Side-chain changes in a nanobody against a Roseomonas cytosolic protein

The starting design is a 122-residue nanobody modelled against a cytosolic protein from Roseomonas, with its CDR3 lying alongside one of the target's strands. All structures and binding effects described here come from computation, and none has been measured.

The target, which may be one domain of the full protein: MSAVRCFLDLSTAHLSDEDRALLDACAGHDTGEVLCARTPYGWFVFASEERPEISDTLWGLFQAARGQGCEYLLFDRDAPMLEDFATFEWNA

The starting binder: QVQLVESGGGMVQPGGSLRLSCAASGFTSKYYLSSWVRRAPGKGPEWVSTIDDKDGTTYYADSVKGRFTISRDNAKNTLYLQMNSLKPEDTALYYCARIVKDSDDSKGSIHWGQGTQVTVSS

The two are predicted to dock like this:
């Protein structure tokens, strides 16, 4: 099958400080909870179908991506916010 | 459908160099974000380097900083990875991943290549 997959593009404002620390640890391979990469302006994250050891907020975002047929999330500081999901002031 | 094809892999001794290429076929796409990802034997994927296709800003995993350089040639729609000072732990199947983003949509597509093998051993 195709080497083309879909991702949901959303603001880093949806990530708490704790979520960012987890994603940085996973991108640095200090832990394997989440498959992700650090990007210049955020994180590119695989939205697994089985819930890993992550926050309720981040899990909700995984489910939102999967609900739209997307296997990945691109958290990017310049991306739009999702109306139905929490944001964190610090990310501005 | 866009296809990405990696090339430039091979066997090399420790300390050697290789240059990987990732060429897009079929369509002219404007990429938003481009990455090299590697998968070592028995391990999961590891993002090695990423470039923002708009402004050229790069990111490197700590394990490759100072040794690897990501670049692109927009005229040829080709992504490159220059790998210097290669180590046995760099042995992996290397994939390119390039992202197309529609400015009118909160979604995009990731295009993956099929990989090129890099083997570093004495």
């Amino acid at each position: 099958m195709s080497a083309v997959r879909c991702f949901l593009d959303l603001s880093t404002a949806h990530l708490s400080d704790e979520d960012r620390a987890l994603l940085d640890a996973c991108a640095g391979h200090d832990t394997g909870e989440v498959l992700c990469a650090r990007t210049p302006y955020g994180w590119f994250v695989f939205a697994s179908e089985e819930r890993p050891e992550i926050s309720d907020t981040l899990w909700g975002l995984f489910q939102a991506a999967r609900g739209q047929g997307c296997e990945y999330l691109l958290f990017d500081r310049d991306a739009p916010m999702l109306e139905d999901f929490a944001t964190f002031e610090w990310n501005a | 459908q866009v296809q990405l094809v990696e090339s430039g892999g091979g066997m090399v001794q420790p300390g050697g160099s290789l240059r990987l290429s990732c060429a897009a076929s079929g369509f002219t796409s404007k990429y938003y974000l481009s990455s090299w990802v590697r998968r070592a034997p028995g391990k999961g994927p590891e993002w090695v380097s990423t470039i923002d296709d708009k402004d050229g800003t790069t990111y490197y995993a700590d394990s490759v900083k100072g040794r690897f350089t990501i670049s692109r040639d927009n005229a040829k729609n080709t992504l490159y990875l220059q790998m210097n000072s290669l180590k046995p732990e760099d042995t992996a199947l290397y994939y390119c991943a390039r992202i197309v983003k529609d400015s009118d949509d909160s979604k995009g597509s990731i295009h993956w290549g099929q990989g090129t093998q890099v083997t570093v051993s004495s």

Numbering is sequential along each chain and follows no antibody scheme. Binder residues S106, G108, I110 and W112 form backbone hydrogen bonds with target D9, F7, R5 and A3, respectively. Nearby, binder I99 rests against target F7 and F44, and binder K101 forms a salt bridge with target D9. CDR1 reaches target T39, L74 and D76, CDR2 covers target R38, P40 and Y41, and the binder's framework residues P45 and W47 lie against the patch around target L35.

The first variant carries Y32L in CDR1, where the tyrosine hydrogen-bonds to target D76. The predicted outcome is a loss of binding. Leucine keeps no steady contact with the target, probably because it is shorter and has no hydroxyl to offer the carboxylate. The starting design remains the running best.

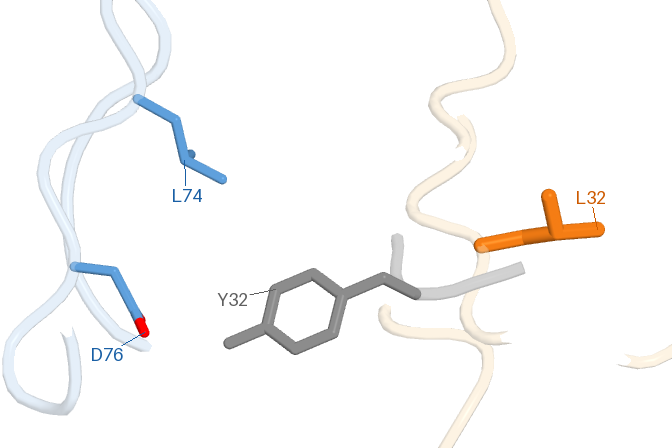
Y32L beside target L74 and D76, with the old side chain in gray, the new one in orange and target residues in blue. These views use one predicted model apiece and draw its polar contacts as dashes; only those that persist from model to model count as bonds in the text.

Y59R/I99L changes a CDR2 tyrosine that lies against target R38 and P40, and the CDR3 isoleucine on target F7 and F44. The pair is predicted to strengthen binding greatly and becomes the running best. Binder L99 keeps both aromatic partners, while R59 adds contact with target T39 and a hydrogen bond to its backbone. Binder T50, D52 and D55 also gain contacts along this stretch of the target. A better seated CDR2 may outweigh the cost of placing a positive charge near target R38, although neither change can be credited alone.

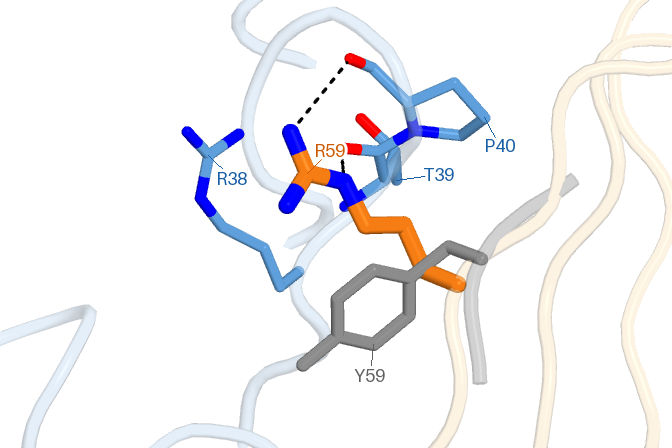
Y59R with target R38, T39 and P40.

I110V shortens a CDR3 residue that pairs with the backbone of target R5 and touches target R5, F7, F44 and Y72. With it in place, the binder roughly matches the running best in predicted binding. Valine keeps the same partners, suggesting that a smaller branched side chain can serve here, though binder T57 loses a hydrogen bond to target Y41. The running best is unchanged.

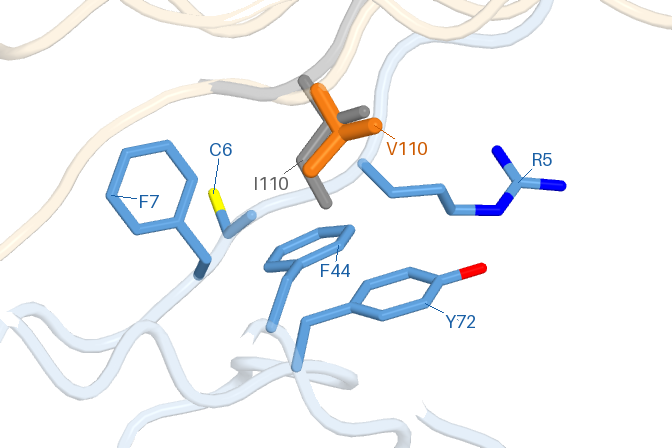
I110V among target R5, C6, F7, F44 and Y72.

G108M/I110L changes that same isoleucine along with the CDR3 glycine whose backbone pairs with target F7. Benchmarked against the running best, this variant ranks far lower for predicted binding and is dropped. It cannot be placed reliably on the target, so there are no new contacts to read. Either change could disturb the strand pairing.

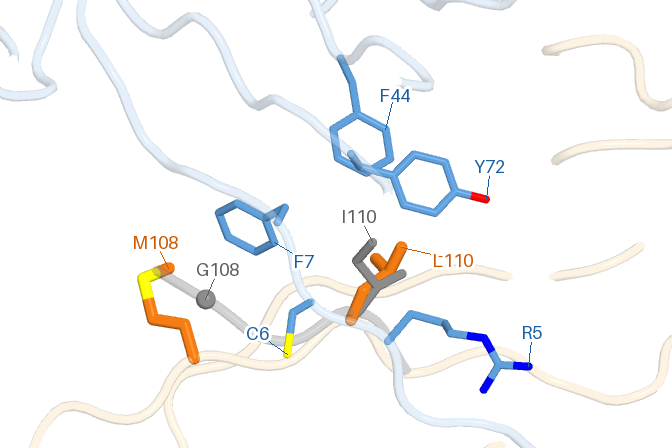
G108M/I110L laid onto the earlier design's pose, near target R5, F7, F44 and Y72.

L33I/S106H alters a CDR1 leucine touching target T39 and a CDR3 serine paired with the backbone of target D9. Predicted binding goes up, and both changes are carried forward. Binder I33 touches target L74 as well as T39. H106 keeps the backbone pairing, adds a hydrogen bond to the backbone of target D9, and lies against target P80 and L82. The ring plausibly covers a nonpolar patch that serine is too small to reach, but the gain may come from either position.

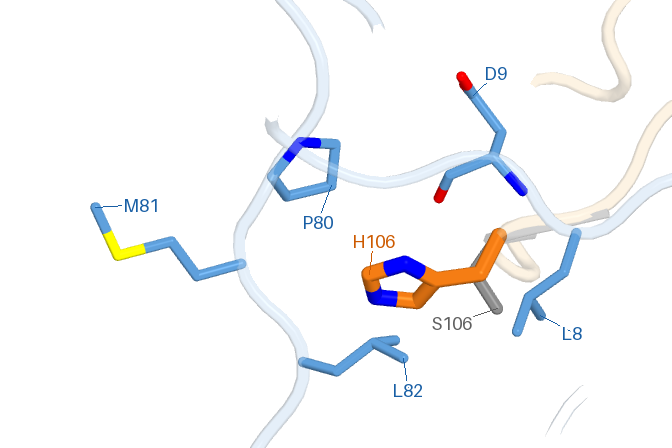
S106H with target L8, D9, P80, M81 and L82.

D55P/S109G replaces a CDR2 aspartate that touches and hydrogen-bonds to target Y41, and a CDR3 serine that only grazes target V4 through F7. The computed outcome is a large loss of binding, so neither is kept. Proline merely brushes target Y41, and binder D52 and T57 lose their hold on that tyrosine too. G109 makes little contact, and binder L99 parts from target L74. Proline may distort the CDR2 turn while removing its polar group, and glycine may make the CDR3 strand too flexible.

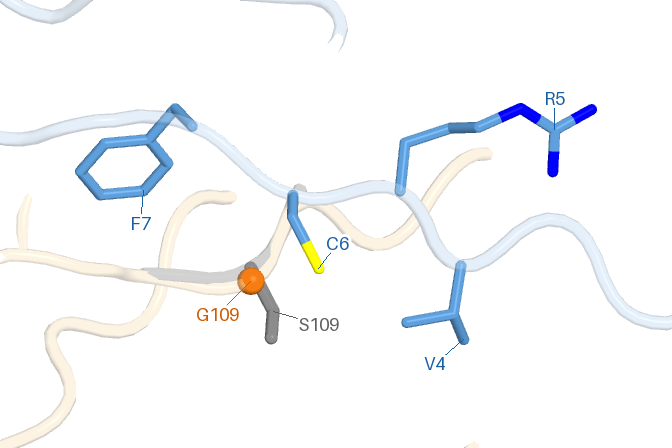
S109G alongside target V4, R5, C6 and F7.

Y32R/L99Q changes the tyrosine bonded to target D76 and the leucine that now sits against target F7, F44 and L74. In the prediction, this pair weakens binding severely, and it is set aside. Binder R32 finds no steady partner despite the nearby aspartate, and Q99 retains only target F7. The whole binder shifts, making some new contacts but pulling I33 off target T39 and L74. A polar amide probably suits this hydrophobic patch poorly, and losing the tyrosine was already unfavorable in Y32L.

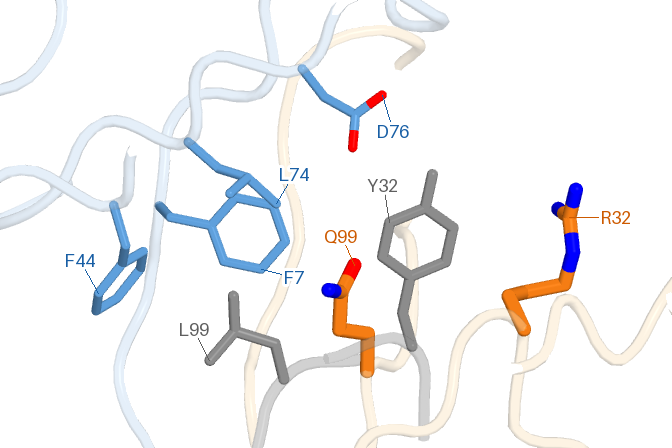
Y32R/L99Q with target F7, F44, L74 and D76.

K107R/G108T changes neighbors in CDR3. The lysine touches target Q68 and C70 and hydrogen-bonds to the Q68 backbone, while the glycine pairs with target F7. With both changes in place, the binder is predicted to fall far short of the running best, which stands. No dependable bound arrangement emerges. Arginine preserves the charge, so the branched threonine is the likelier cause, though this variant cannot separate them.

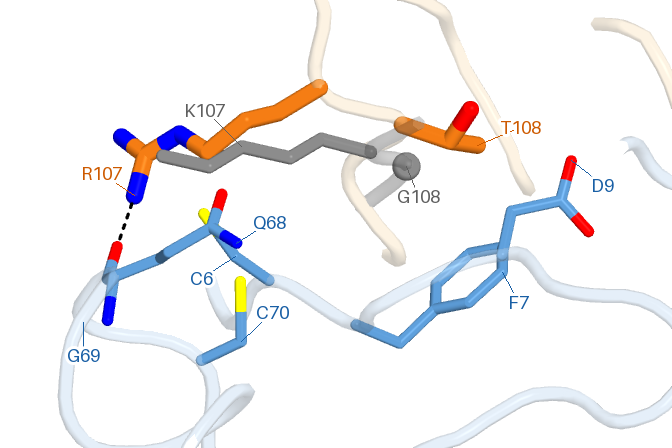
K107R/G108T near target F7, D9, Q68 and C70.

G108M by itself puts a long side chain on the residue paired with target F7. Set against the running best, it ranks far lower for computed binding and is not kept. The binder again has no well-defined position, and this time a single change is responsible. A likely explanation is that the strands approach too closely to admit the side chain, or that the backbone needs a shape that glycine adopts most easily.

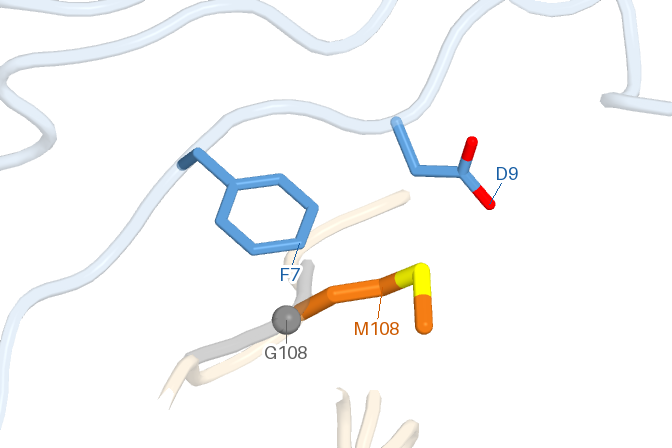
G108M beside target F7 and D9.

R59Y/H106T replaces the arginine that lies along target R38, T39 and P40, bonding to the backbone of the latter two, and the histidine on target D9, P80 and L82. Modelled binding goes down, and the running best holds. Binder Y59 touches only target R38, T106 keeps only its backbone pairing with target D9, and L99 loses target L74. The lost hydrogen bonds and packing could both contribute, and removing the like charge near target R38 does not appear to compensate.

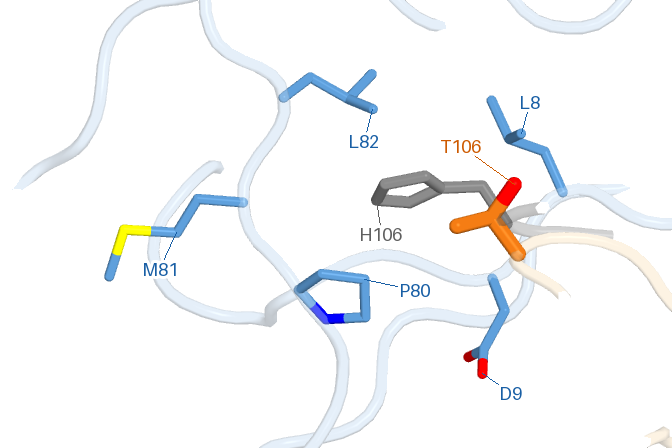
H106T with target L8, D9, P80, M81 and L82.

D55Q/G108M changes the aspartate bonded to target Y41 and the glycine opposite target F7. The expected outcome is a large loss of binding, with no trustworthy placement of the binder, and the variant is dropped. Because G108M does as much alone, this says little about glutamine at position 55.

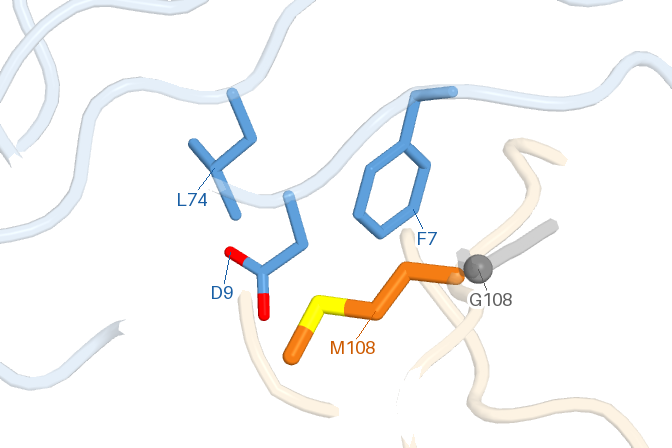
G108M laid onto the earlier design's pose, near target F7, D9 and L74.

T58M/H106M alters a CDR2 threonine that scarcely reaches target P40, together with the histidine on target D9, P80 and L82. The pair is predicted to weaken binding sharply and is not carried forward. Binder M58 has no steady contact, while M106 keeps the backbone pairing and touches target L10, P80 and L82. The histidine's extra hydrogen bond is gone, as are the contacts of binder D52 with target Y41 and binder L99 with target L74. These modest differences do not clearly explain so large a drop.

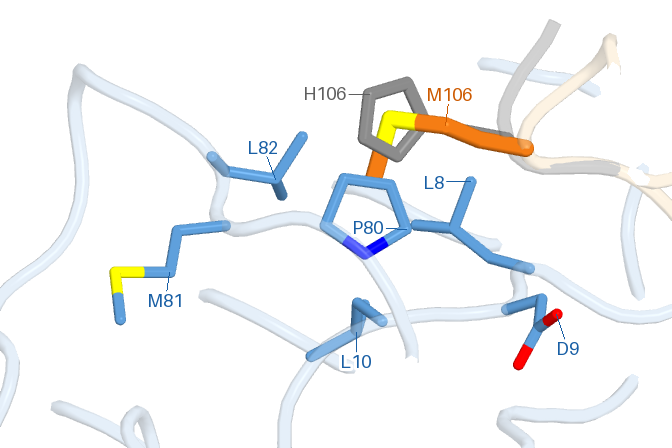
H106M among target D9, L10, P80 and L82.

T57I/G108R changes a CDR2 threonine that touches target P40 and hydrogen-bonds to target Y41, plus the glycine paired with target F7. With these in place, the binder greatly underperforms the running best in the prediction, and both are discarded. Its position on the target is uncertain. Isoleucine lacks the threonine's hydroxyl, but bulk at position 108 may be explanation enough, even with the acidic target D9 and D76 nearby.

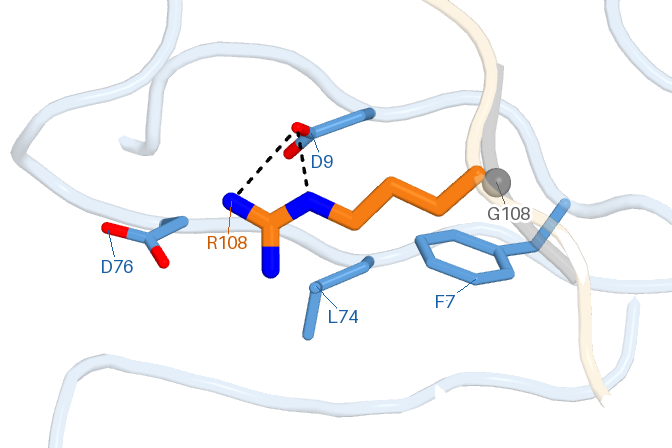
G108R with target F7, D9, L74 and D76.

L99M/G108L changes two CDR3 residues that meet target F7, the leucine also touching target F44 and L74. Compared with the running best, the variant ranks far lower for predicted binding and is left behind. No reliable complex is obtained. The result resembles the other replacements of the glycine, so methionine at position 99 cannot be judged separately.

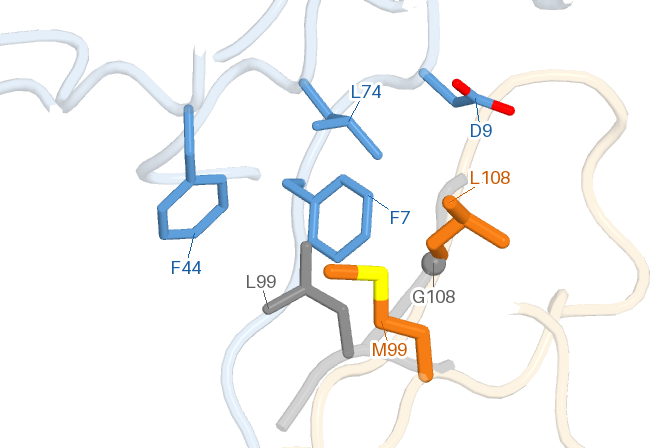
L99M/G108L near target F7, D9, F44 and L74.

I110V is now made in a binder that carries I33 and H106, where the isoleucine still touches target R5, F7, F44 and Y72. Predicted binding goes up, and this variant becomes the running best. Valine keeps the backbone pairing and its contacts with target R5, F44 and Y72, but no longer rests on F7. The contacts do not explain the gain. Since the same change was about neutral earlier, its value may depend on the surrounding sequence, perhaps through a small adjustment in how CDR3 sits.

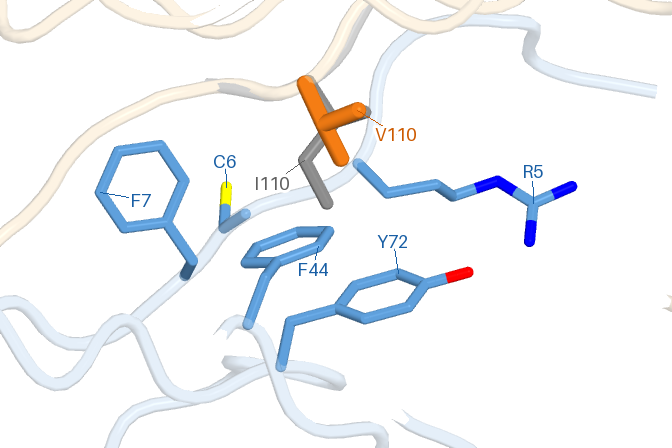
I110V with target R5, C6, F7, F44 and Y72.

Y32T/G108A replaces the tyrosine, which now lies against target L74 and D76 and bonds to the latter, and the glycine paired with target F7. The predicted outcome is a large loss of binding, with no clear bound position, and neither change is kept. Even a methyl group may be too much at position 108, although the missing tyrosine could share the blame.

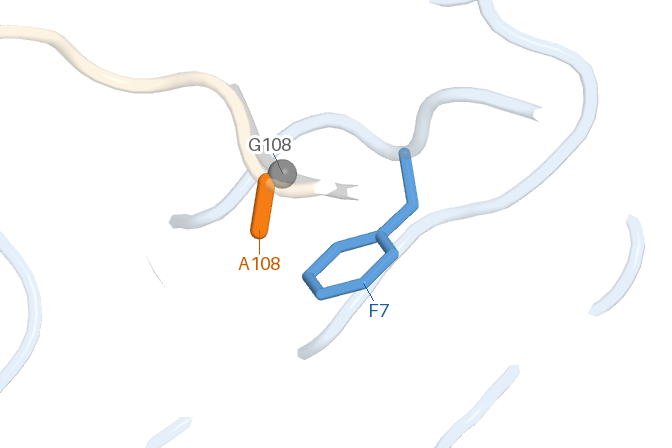
G108A beside target F7.

The best design overall carries L33I/Y59R/I99L/S106H/I110V. It ranks far above the start for predicted binding, and its interface is modelled with confidence.

Its sequence: QVQLVESGGGMVQPGGSLRLSCAASGFTSKYYISSWVRRAPGKGPEWVSTIDDKDGTTRYADSVKGRFTISRDNAKNTLYLQMNSLKPEDTALYYCARLVKDSDDHKGSVHWGQGTQVTVSS

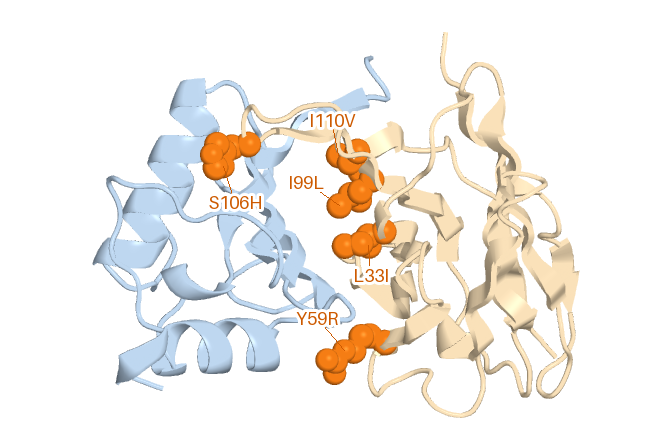
The whole final complex, with the target in pale blue, the binder in pale orange and the side chains that differ from the start as orange spheres.

For this target, the predictions favor a binder whose backbone at positions 106, 108, 110 and 112 pairs with target D9, F7, R5 and A3. Glycine at binder position 108 is the clearest preference, since every variant that replaces it fares far worse, although only methionine is tested alone. Beside this strand, target F7, F44, Y72 and L74 suit moderate hydrophobic side chains, with leucine at binder position 99 and valine at 110, where isoleucine does about as well or worse depending on the background. Binder H106, against target P80 and L82, and I33, against target T39 and L74, are favored as a pair.

Around that core, the predictions favor specific polar partners: binder Y32 for target D76, binder D55 and T57 for target Y41, and binder R59, which arrived together with L99, for the backbone of target T39 and P40. The best design also has salt bridges from binder K101 to target D9 and D76, binder K107 against target Q68, and framework packing through P45 and W47, though no variant isolates their worth. The changes to avoid are adding a side chain at 108 and removing the tyrosine at 32. On the weaker evidence of paired changes, the predictions also disfavor glutamine at 99, proline at 55 with glycine at 109, and methionines at 58 and 106.